The target was the (S)-ureidoglycine aminohydrolase cupin domain-containing protein.

Target sequence: MSDFITVLRDTCPVPVLDATKWKRIDGDPHTVNLNAYASADGSKLMGTWICTPGKWEVNYERWEFCHFLDGYCIITPEGEQPVHLRAGDVFVIEPGLRGTWEVVETVRKYFVFA

Starting minibinder sequence: MSEMEKRAIRIAKRIVRKQEKKLKEYGYRVKFNTLKLSNGKVTVLVFVSDKEGKPVSVQEIEVDEKGKPKILRDAIEEFVKEVEEEN

Co-folded model of the target and the binder:
Amino acid sequence: MSDFITVLRDTCPVPVLDATKWKRIDGDPHTVNLNAYASADGSKLMGTWICTPGKWEVNYERWEFCHFLDGYCIITPEGEQPVHLRAGDVFVIEPGLRGTWEVVETVRKYFVFA
Amino acid sequence: MSEMEKRAIRIAKRIVRKQEKKLKEYGYRVKFNTLKLSNGKVTVLVFVSDKEGKPVSVQEIEVDEKGKPKILRDAIEEFVKEVEEEN
Repeated sequence: MSDFITVLRDTCPVPVLDATKWKRIDGDPHTVNLNAYASADGSKLMGTWICTPGKWEVNYERWEFCHFLDGYCIITPEGEQPVHLRAGDVFVIEPGLRGTWEVVETVRKYFVFA
Repeated sequence: MSEMEKRAIRIAKRIVRKQEKKLKEYGYRVKFNTLKLSNGKVTVLVFVSDKEGKPVSVQEIEVDEKGKPKILRDAIEEFVKEVEEEN
């Protein structure tokens, strides 16, 4: 084990269920967090996130980097046009976003909250 | 839901049938969702939920395009054993 290098596939063997704190507004979506890492001061959180179909009300307080591996979602910032996101997309969400996250097809993504 | 996803769910249901029966006797429920992988495979997410509907375990079963299943960790069997030891 390196004091400087953490390989996320080795961090947590047990999935964490429904850790996402967003409000469900349609359907019955469930989440799975895998291979999570948190920096010592908690300023950086990352891992793999899986979410089944449904719709969430979201309020971003933190910056998020996303790399979609599988699935399809629609994120609609309040007062703006919906953004369609699919496997292969890489994007950033700025803190302050209020709106909706609709999971149309089960999503798997790598994420970083910083 | 695609035909590939429907087939994957049928395969997953067969694999977990005995565990599902045991878990139902203890008041748990099993739900099935699919994750379509970009490489054409389907992962079935087998959620075990308590009586309030809260998921407490998830089993991943990957099914390839030929219908062959792959399980890296038998999380549902581990959960069944944990429940049996508590009762």

All structures and binding outcomes here were computed predictions, with no experiment behind them.

## Candidate 1: position 73

With R to E at position 73, the binder was predicted to bind more weakly than the starting design. On the binder's fourth strand, R73 had only grazed target P13, V14 and P15, yet the glutamate variant could not be placed reliably on the target. The charge reversal may have mattered, but such light contacts did not explain the loss. The starting design remained the incumbent.

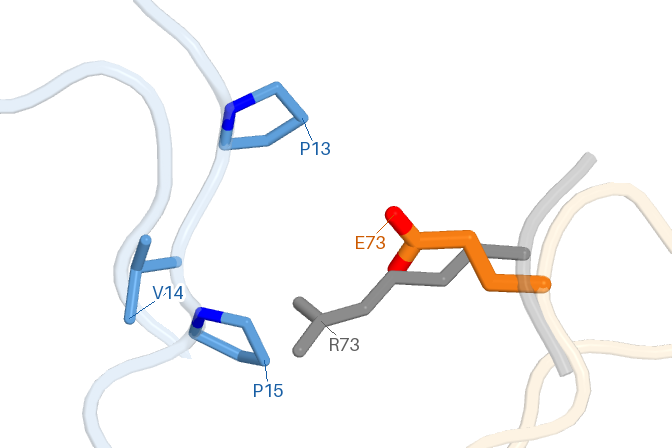
R to E at binder position 73 beside target P13, V14 and P15, with the old side chain in gray, the new one in orange and target residues in blue. The close-ups each come from a single predicted structure, whose polar contacts are dashed; some don't hold up in repeat predictions, and the text doesn't count them.

## Candidate 2: positions 38, 49 and 75

Predicted affinity for the variant with S to V at position 38, S to R at position 49 and A to M at position 75 went up. Binder loop residue 38 kept its backbone hydrogen bond to target D70, a bond that needs no particular side chain.

The other two positions had made no lasting contact before. Now R49, on the binder's second strand, brushed target D28, and M75, on its second helix, packed against target P15. Longer side chains plausibly brought more of the target within reach, although no single mutation could take the credit. All three were carried forward.

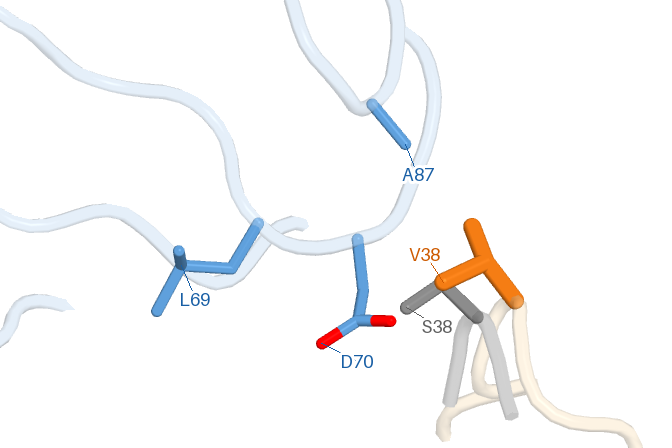
S to V at binder position 38, with target L69, D70 and A87.

## Candidate 3: position 43

For T to S at position 43, the computed verdict was an improved binder. T43, on the second strand, had no consistent target contact, and serine only skimmed target R108. The larger changes lay elsewhere: binder K36 and E60 formed salt bridges with target E105 and R108 respectively, and binder R73 hydrogen bonded to the backbone of target P13. Removing a methyl group may have let the sheet settle into better register. This became the incumbent.

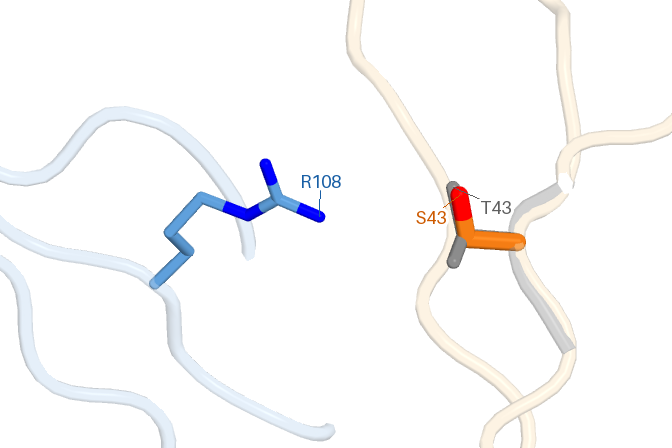
T to S at binder position 43, with target R108.

## Candidate 4: position 35

Modelled affinity for the target after L to M at position 35 was improved. On the binder's first strand, leucine had rested against target T106 and R108. Methionine kept those contacts and also reached target I50, probably helped by its longer, unbranched side chain. Binder P55 gained packing against target L17 and D18, while hydrogen bonds from binder R49 to target H30 and from binder R73 to the target P13 backbone disappeared. M35 was kept.

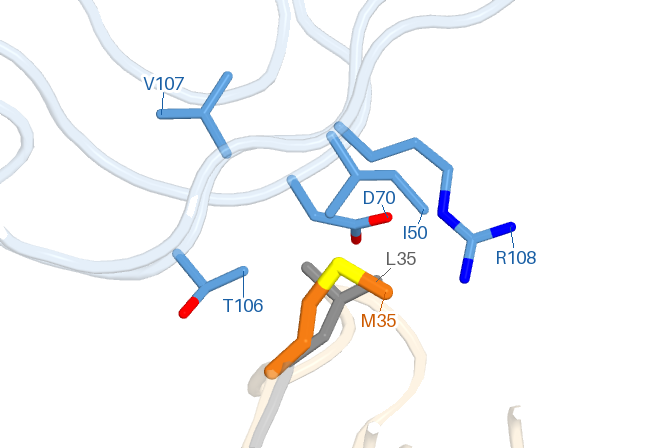
L to M at binder position 35, with target I50, D70, T106 and R108.

## Candidate 5: position 36

The candidate with K to A at position 36 was expected to bind more weakly than the incumbent. The first-strand lysine had formed a salt bridge with target E105, whereas alanine made only glancing contact with target D70. Binder P55 also came away from target L17 and D18. The charge pair appeared to be useful, and K36 stayed.

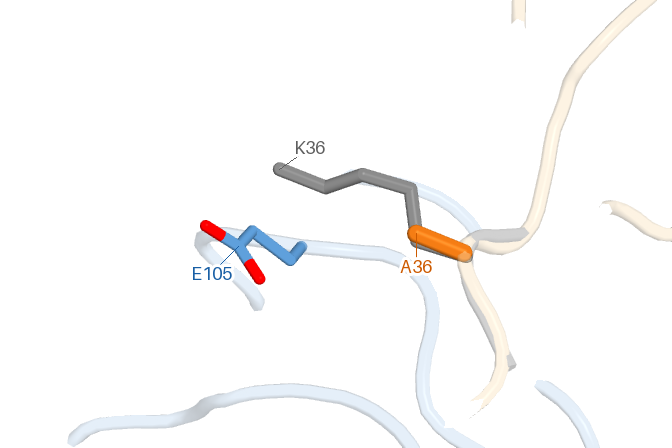
K to A at binder position 36, with target E105.

## Candidate 6: positions 34, 49 and 55

With T to M at position 34, R to T at position 49 and P to I at position 55, predicted affinity went down sharply. On the first strand, binder residue 34 lost its backbone hydrogen bond to target T106. The incumbent's R49 had a salt bridge with target D28, which the short, neutral threonine could not replace. In the binder loop, I55 kept proline's contacts with target L17 and H30 but not D18.

Binder F47 also lost target H30 and binder V58 lost target V32. New contacts from binder N33 to target T106 and binder R73 to target L34 evidently did not compensate. The blame could not be divided among the mutations, and none was kept.

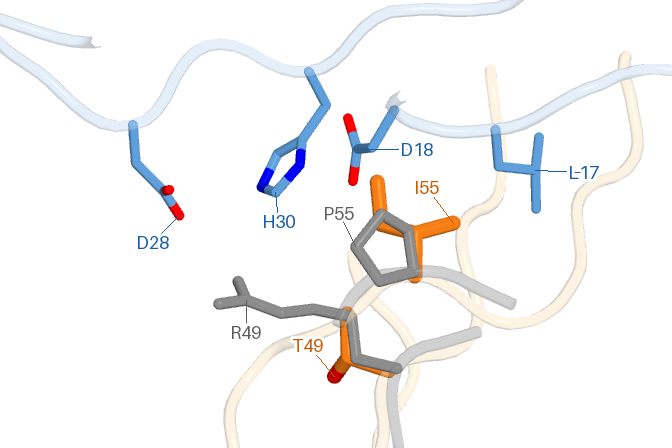
P to I at binder position 55 and R to T at position 49, with target L17, D18, D28 and H30.

## Candidate 7: position 47

The predicted verdict on F to V at position 47 was a severely impaired binder. From the second strand, F47 had lain across target H30, V32 and T52, and with valine no credible binding pose emerged. Valine is hydrophobic and suits a strand, but it was probably too small to cover the surface that the ring had spanned. The incumbent stood.

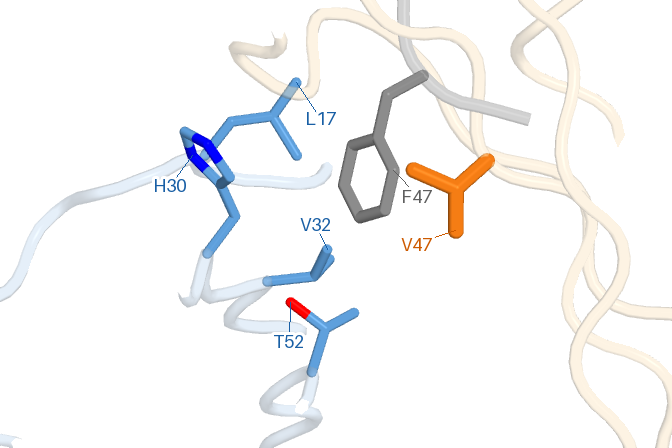
F to V at binder position 47, with target L17, H30, V32 and T52.

## Candidate 8: positions 35, 43 and 55

After M to Q at position 35, S to D at position 43 and P to H at position 55, computed affinity was greatly reduced. Binder M35 had contacted target I50, T106 and R108, binder S43 had skimmed R108, and binder P55 had sat against target L17, D18 and H30. The variant's placement was too uncertain to read new contacts. More polar side chains at packing positions were a plausible cause, but the effects could not be separated. The set was dropped.

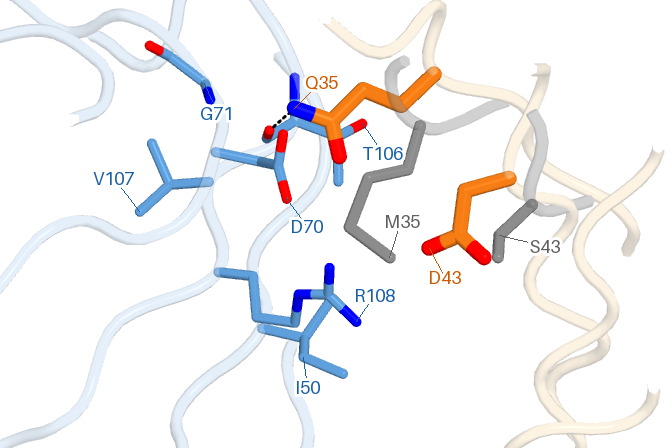
M to Q at binder position 35 and S to D at position 43, with target I50, D70, T106 and R108.

## Candidate 9: position 58

With V to A at position 58, the binder was predicted to bind far more weakly than the incumbent. The third-strand valine had nestled among target P15, L17 and V32, while alanine reached only L17. The smaller side chain likely left this hydrophobic patch underfilled. Binder R49 gained a hydrogen bond to target H30 and binder M75 met target V14, but that was not enough, and V58 stayed.

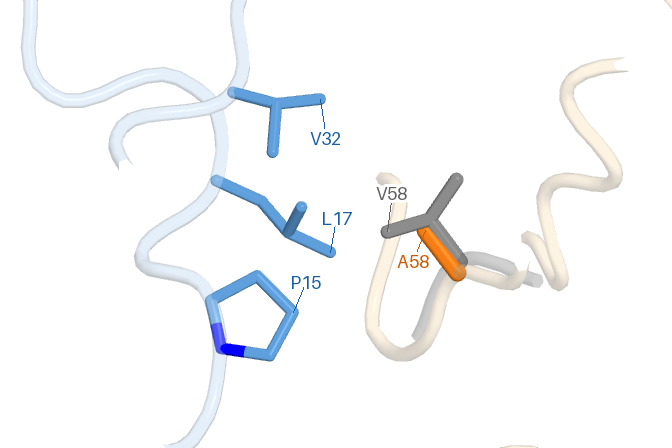
V to A at binder position 58, with target P15, L17 and V32.

## Candidate 10: positions 47, 57 and 75

Predicted affinity for the combination of F to W at position 47, S to L at position 57 and M to Y at position 75 went down. Binder W47 kept the phenylalanine contacts and added target L17, which binder residue 57 only brushed both before and after. Binder Y75 stayed on target P15 and added a hydrogen bond to the target P13 backbone.

However, binder K31 lost its salt bridge with target D28, and binder P55 lost target L17 and D18. The extra bulk may have shifted neighbouring parts of the interface, so that local gains came at a cost elsewhere. The incumbent was retained.

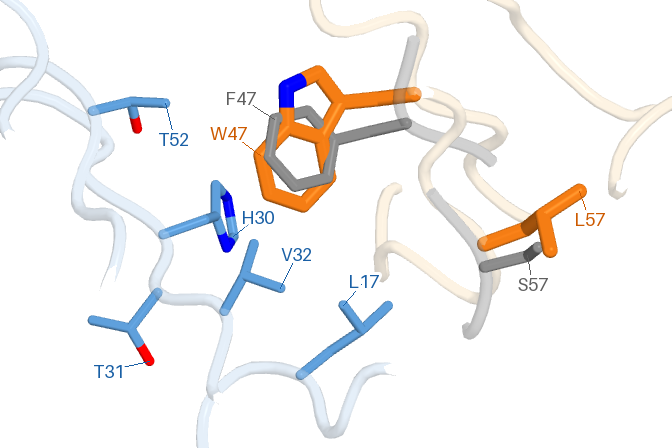
F to W at binder position 47 and S to L at position 57, with target L17, H30, V32 and T52.

## Candidate 11: position 49

For R to Y at position 49, the modelled verdict was a much poorer binder. Tyrosine leaned on target H30 but gave up arginine's salt bridge with target D28. Binder K31 lost its own bridge to D28, and binder P55 slipped off target L17. A positive charge seemed to suit this acidic spot better than a ring, and R49 remained.

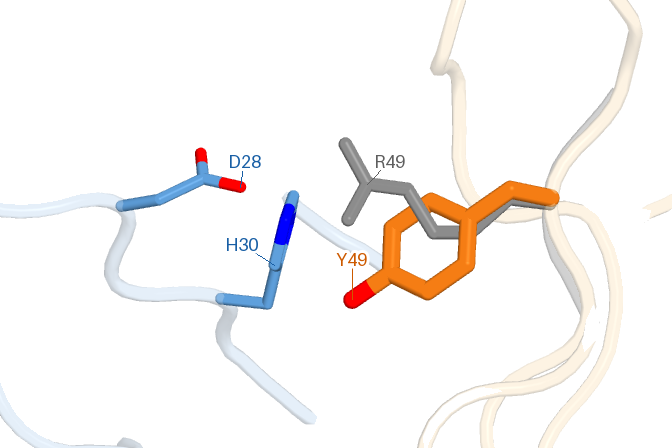
R to Y at binder position 49, with target D28 and H30.

## Candidate 12: position 47

Expected affinity after F to R at position 47 was steeply reduced. In place of the ring's packing against target H30, V32 and T52, there was no dependable pose. Arginine has ample length, but burying its charge on this partly nonpolar surface would probably be costly. The mutation was discarded.

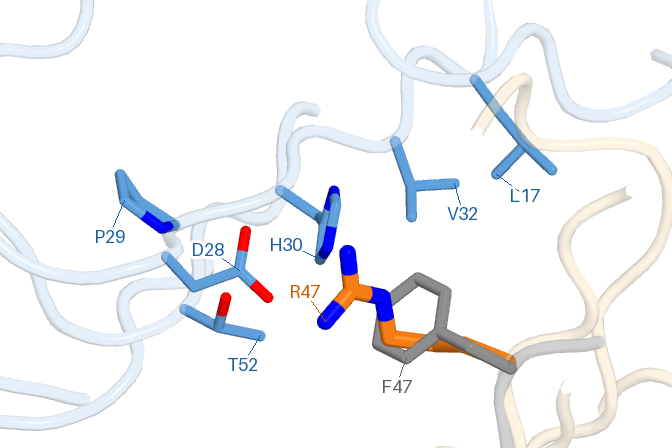
F to R at binder position 47, with the variant laid onto the earlier design's pose near target H30, V32 and T52.

## Candidate 13: positions 35, 37 and 45

The candidate carrying M to Q at position 35, L to K at position 37 and L to R at position 45 was predicted to bind far more weakly than the incumbent. Binder M35 had packed against target I50, T106 and R108, binder L37 against target D70, and binder L45 lightly against target I50, T52 and T106. No trustworthy complex was obtained for the variant. Making this hydrophobic group polar and charged may have spoiled the binding face, though no mutation was isolated. None was adopted.

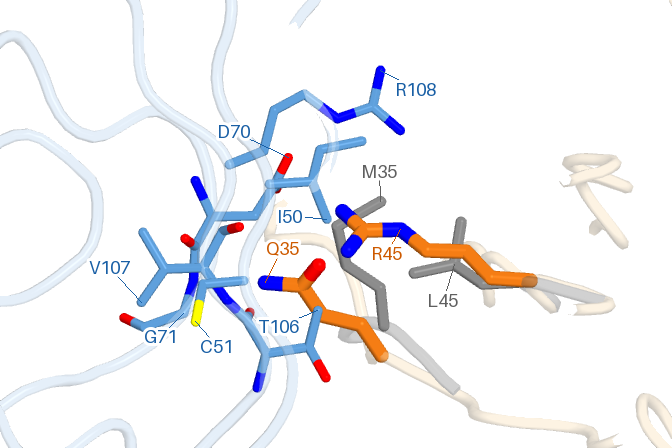
M to Q at binder position 35 and L to R at position 45, with the variant laid onto the earlier design's pose near target I50, D70, T106 and R108.

## Candidate 14: position 47

Predicted affinity for F to L at position 47 fell a long way. Leucine is often a mild replacement for phenylalanine, yet the contacts with target H30, V32 and T52 gave way to an unresolved binding mode. This suggested that hydrophobicity alone was insufficient and that the ring's size or flatness mattered. F47 stayed.

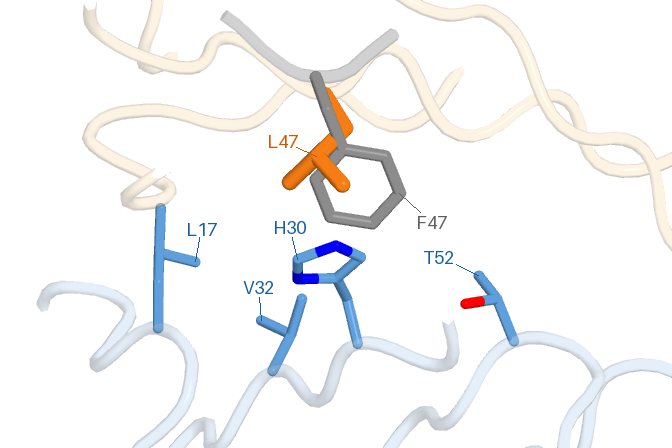
F to L at binder position 47, with target L17, H30, V32 and T52.

## Candidate 15: position 47

The computed verdict on F to S at position 47 was a badly impaired binder. Small, polar serine presumably offered little to replace the ring against target H30, V32 and T52, and the variant found no convincing position on the target. The incumbent was unchanged.

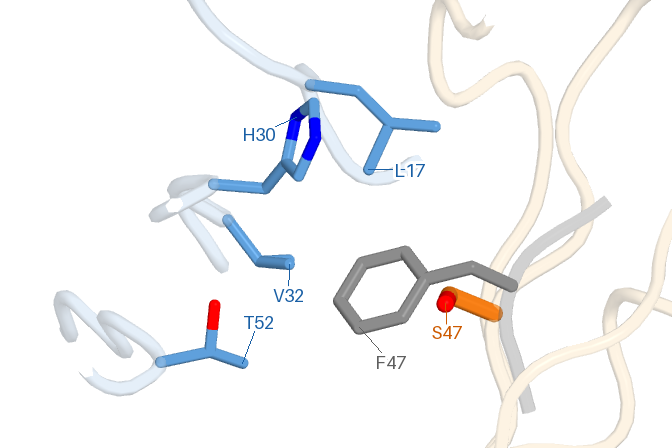
F to S at binder position 47, with target L17, H30, V32 and T52.

## Candidate 16: position 36

Modelled affinity after K to Y at position 36 was greatly reduced. Like alanine, tyrosine lost the salt bridge with target E105 and only grazed target D70. Binder K31, F47 and P55 also lost contact with target D28, H30 and L17 respectively, although binder R49 gained a hydrogen bond to H30. With both a small and a large neutral residue faring worse, lysine's charge looked important, and it was retained.

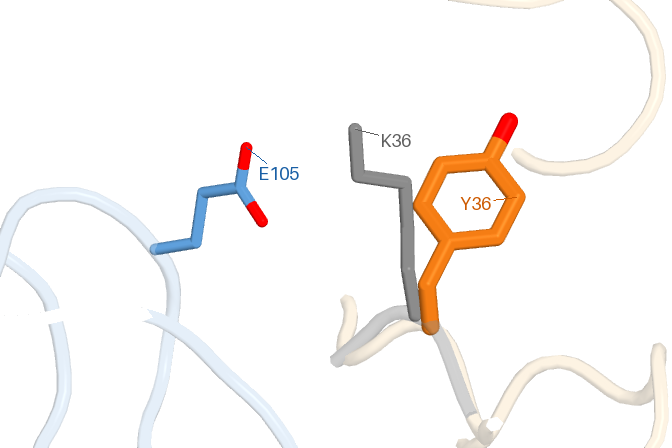
K to Y at binder position 36, with target E105.

## Candidate 17: position 75

With M to W at position 75, the binder was predicted to bind more strongly than the incumbent. Tryptophan kept methionine's contact with target P15 and extended to target L34, so its broad ring probably covered this hydrophobic surface more fully. Binder R49 also gained packing and a hydrogen bond with target H30, while binder V58 lost target V32. This became the incumbent.

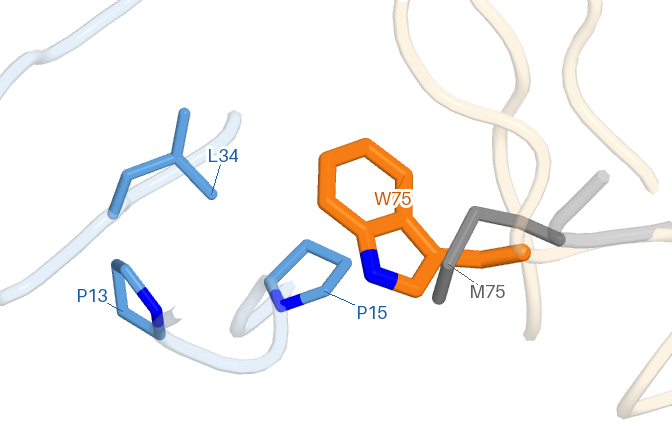
M to W at binder position 75, with target P13, P15 and L34.

## Candidate 18: position 33

Predicted affinity for N to E at position 33 stayed about the same. Both side chains lay against target T52 from the binder's first strand, and the added charge found no salt bridge partner. The contact seemed indifferent to this swap, and the incumbent kept N33.

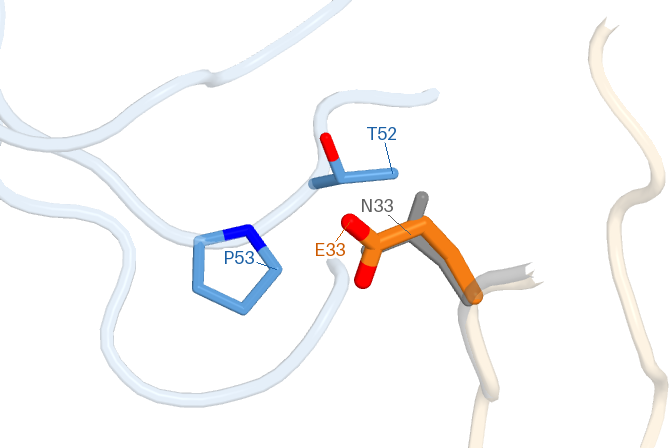
N to E at binder position 33, with target T52 and P53.

## Candidate 19: position 35

For M to R at position 35, the predicted verdict was a strongly impaired binder. In the incumbent, M35 packed against target D70, T106 and R108. Arginine still met T106 and R108 but brought its positive charge close to that of R108. Repulsion may have disturbed the first strand, since binder T34 lost its backbone hydrogen bond to target T106 and binder K36 its salt bridge with target E105. A new hydrogen bond from binder N33 to target T106 did not offset this, and M35 stayed.

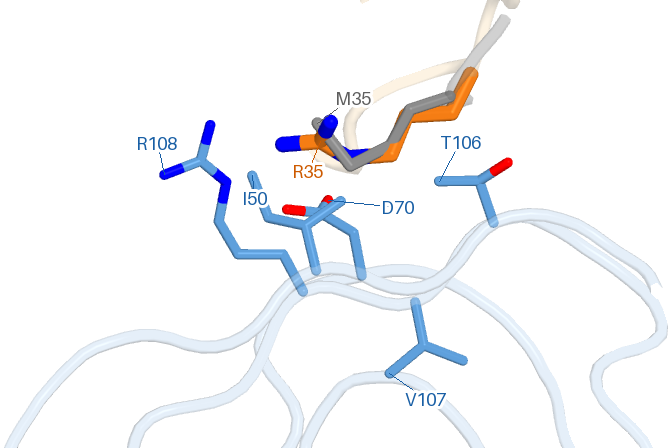
M to R at binder position 35, with target I50, D70, T106 and R108.

## What the predictions favored

The best design was candidate 17, whose interface was confidently modelled and whose predicted binding was far better than the start's. It carried L to M at position 35, S to V at position 38, T to S at position 43, S to R at position 49 and A to W at position 75.

Final sequence: MSEMEKRAIRIAKRIVRKQEKKLKEYGYRVKFNTMKLVNGKVSVLVFVRDKEGKPVSVQEIEVDEKGKPKILRDWIEEFVKEVEEEN

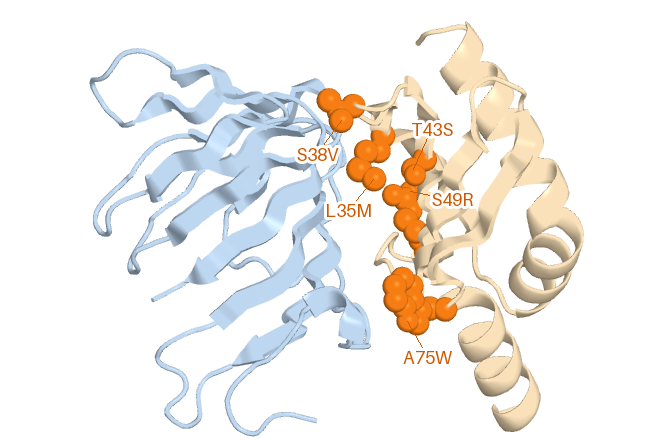
The whole final complex, with the target in pale blue, the binder in pale orange and side chains that differ from the start as orange spheres.

The predictions favored a well-filled hydrophobic face. That meant phenylalanine at binder position 47 over target H30, V32 and T52, valine at 58 against target P15 and L17, and tryptophan at 75 across target P15 and L34. Flexible, uncharged methionine did best at binder position 35, beside target T106 and R108, and serine was preferred to threonine at 43.

Around that face, they favored complementary charges: binder K31 and R49 with target D28, binder K36 with target E105, and binder E60 with target R108. Of these binder residues, only K36 and R49 were tested directly. Backbone hydrogen bonds from binder T34 and V38 to target T106 and D70, and packing by binder L37, L45 and P55, rounded out the interface, though their individual worth was not isolated.

The predictions argued against non-aromatic residues at binder position 47, shrinking 58, neutralizing 36 or 49, and placing a positive charge at 35 next to target R108. They also disfavored making several packing positions polar at once, or adding bulk that gained local contacts while existing ones were lost.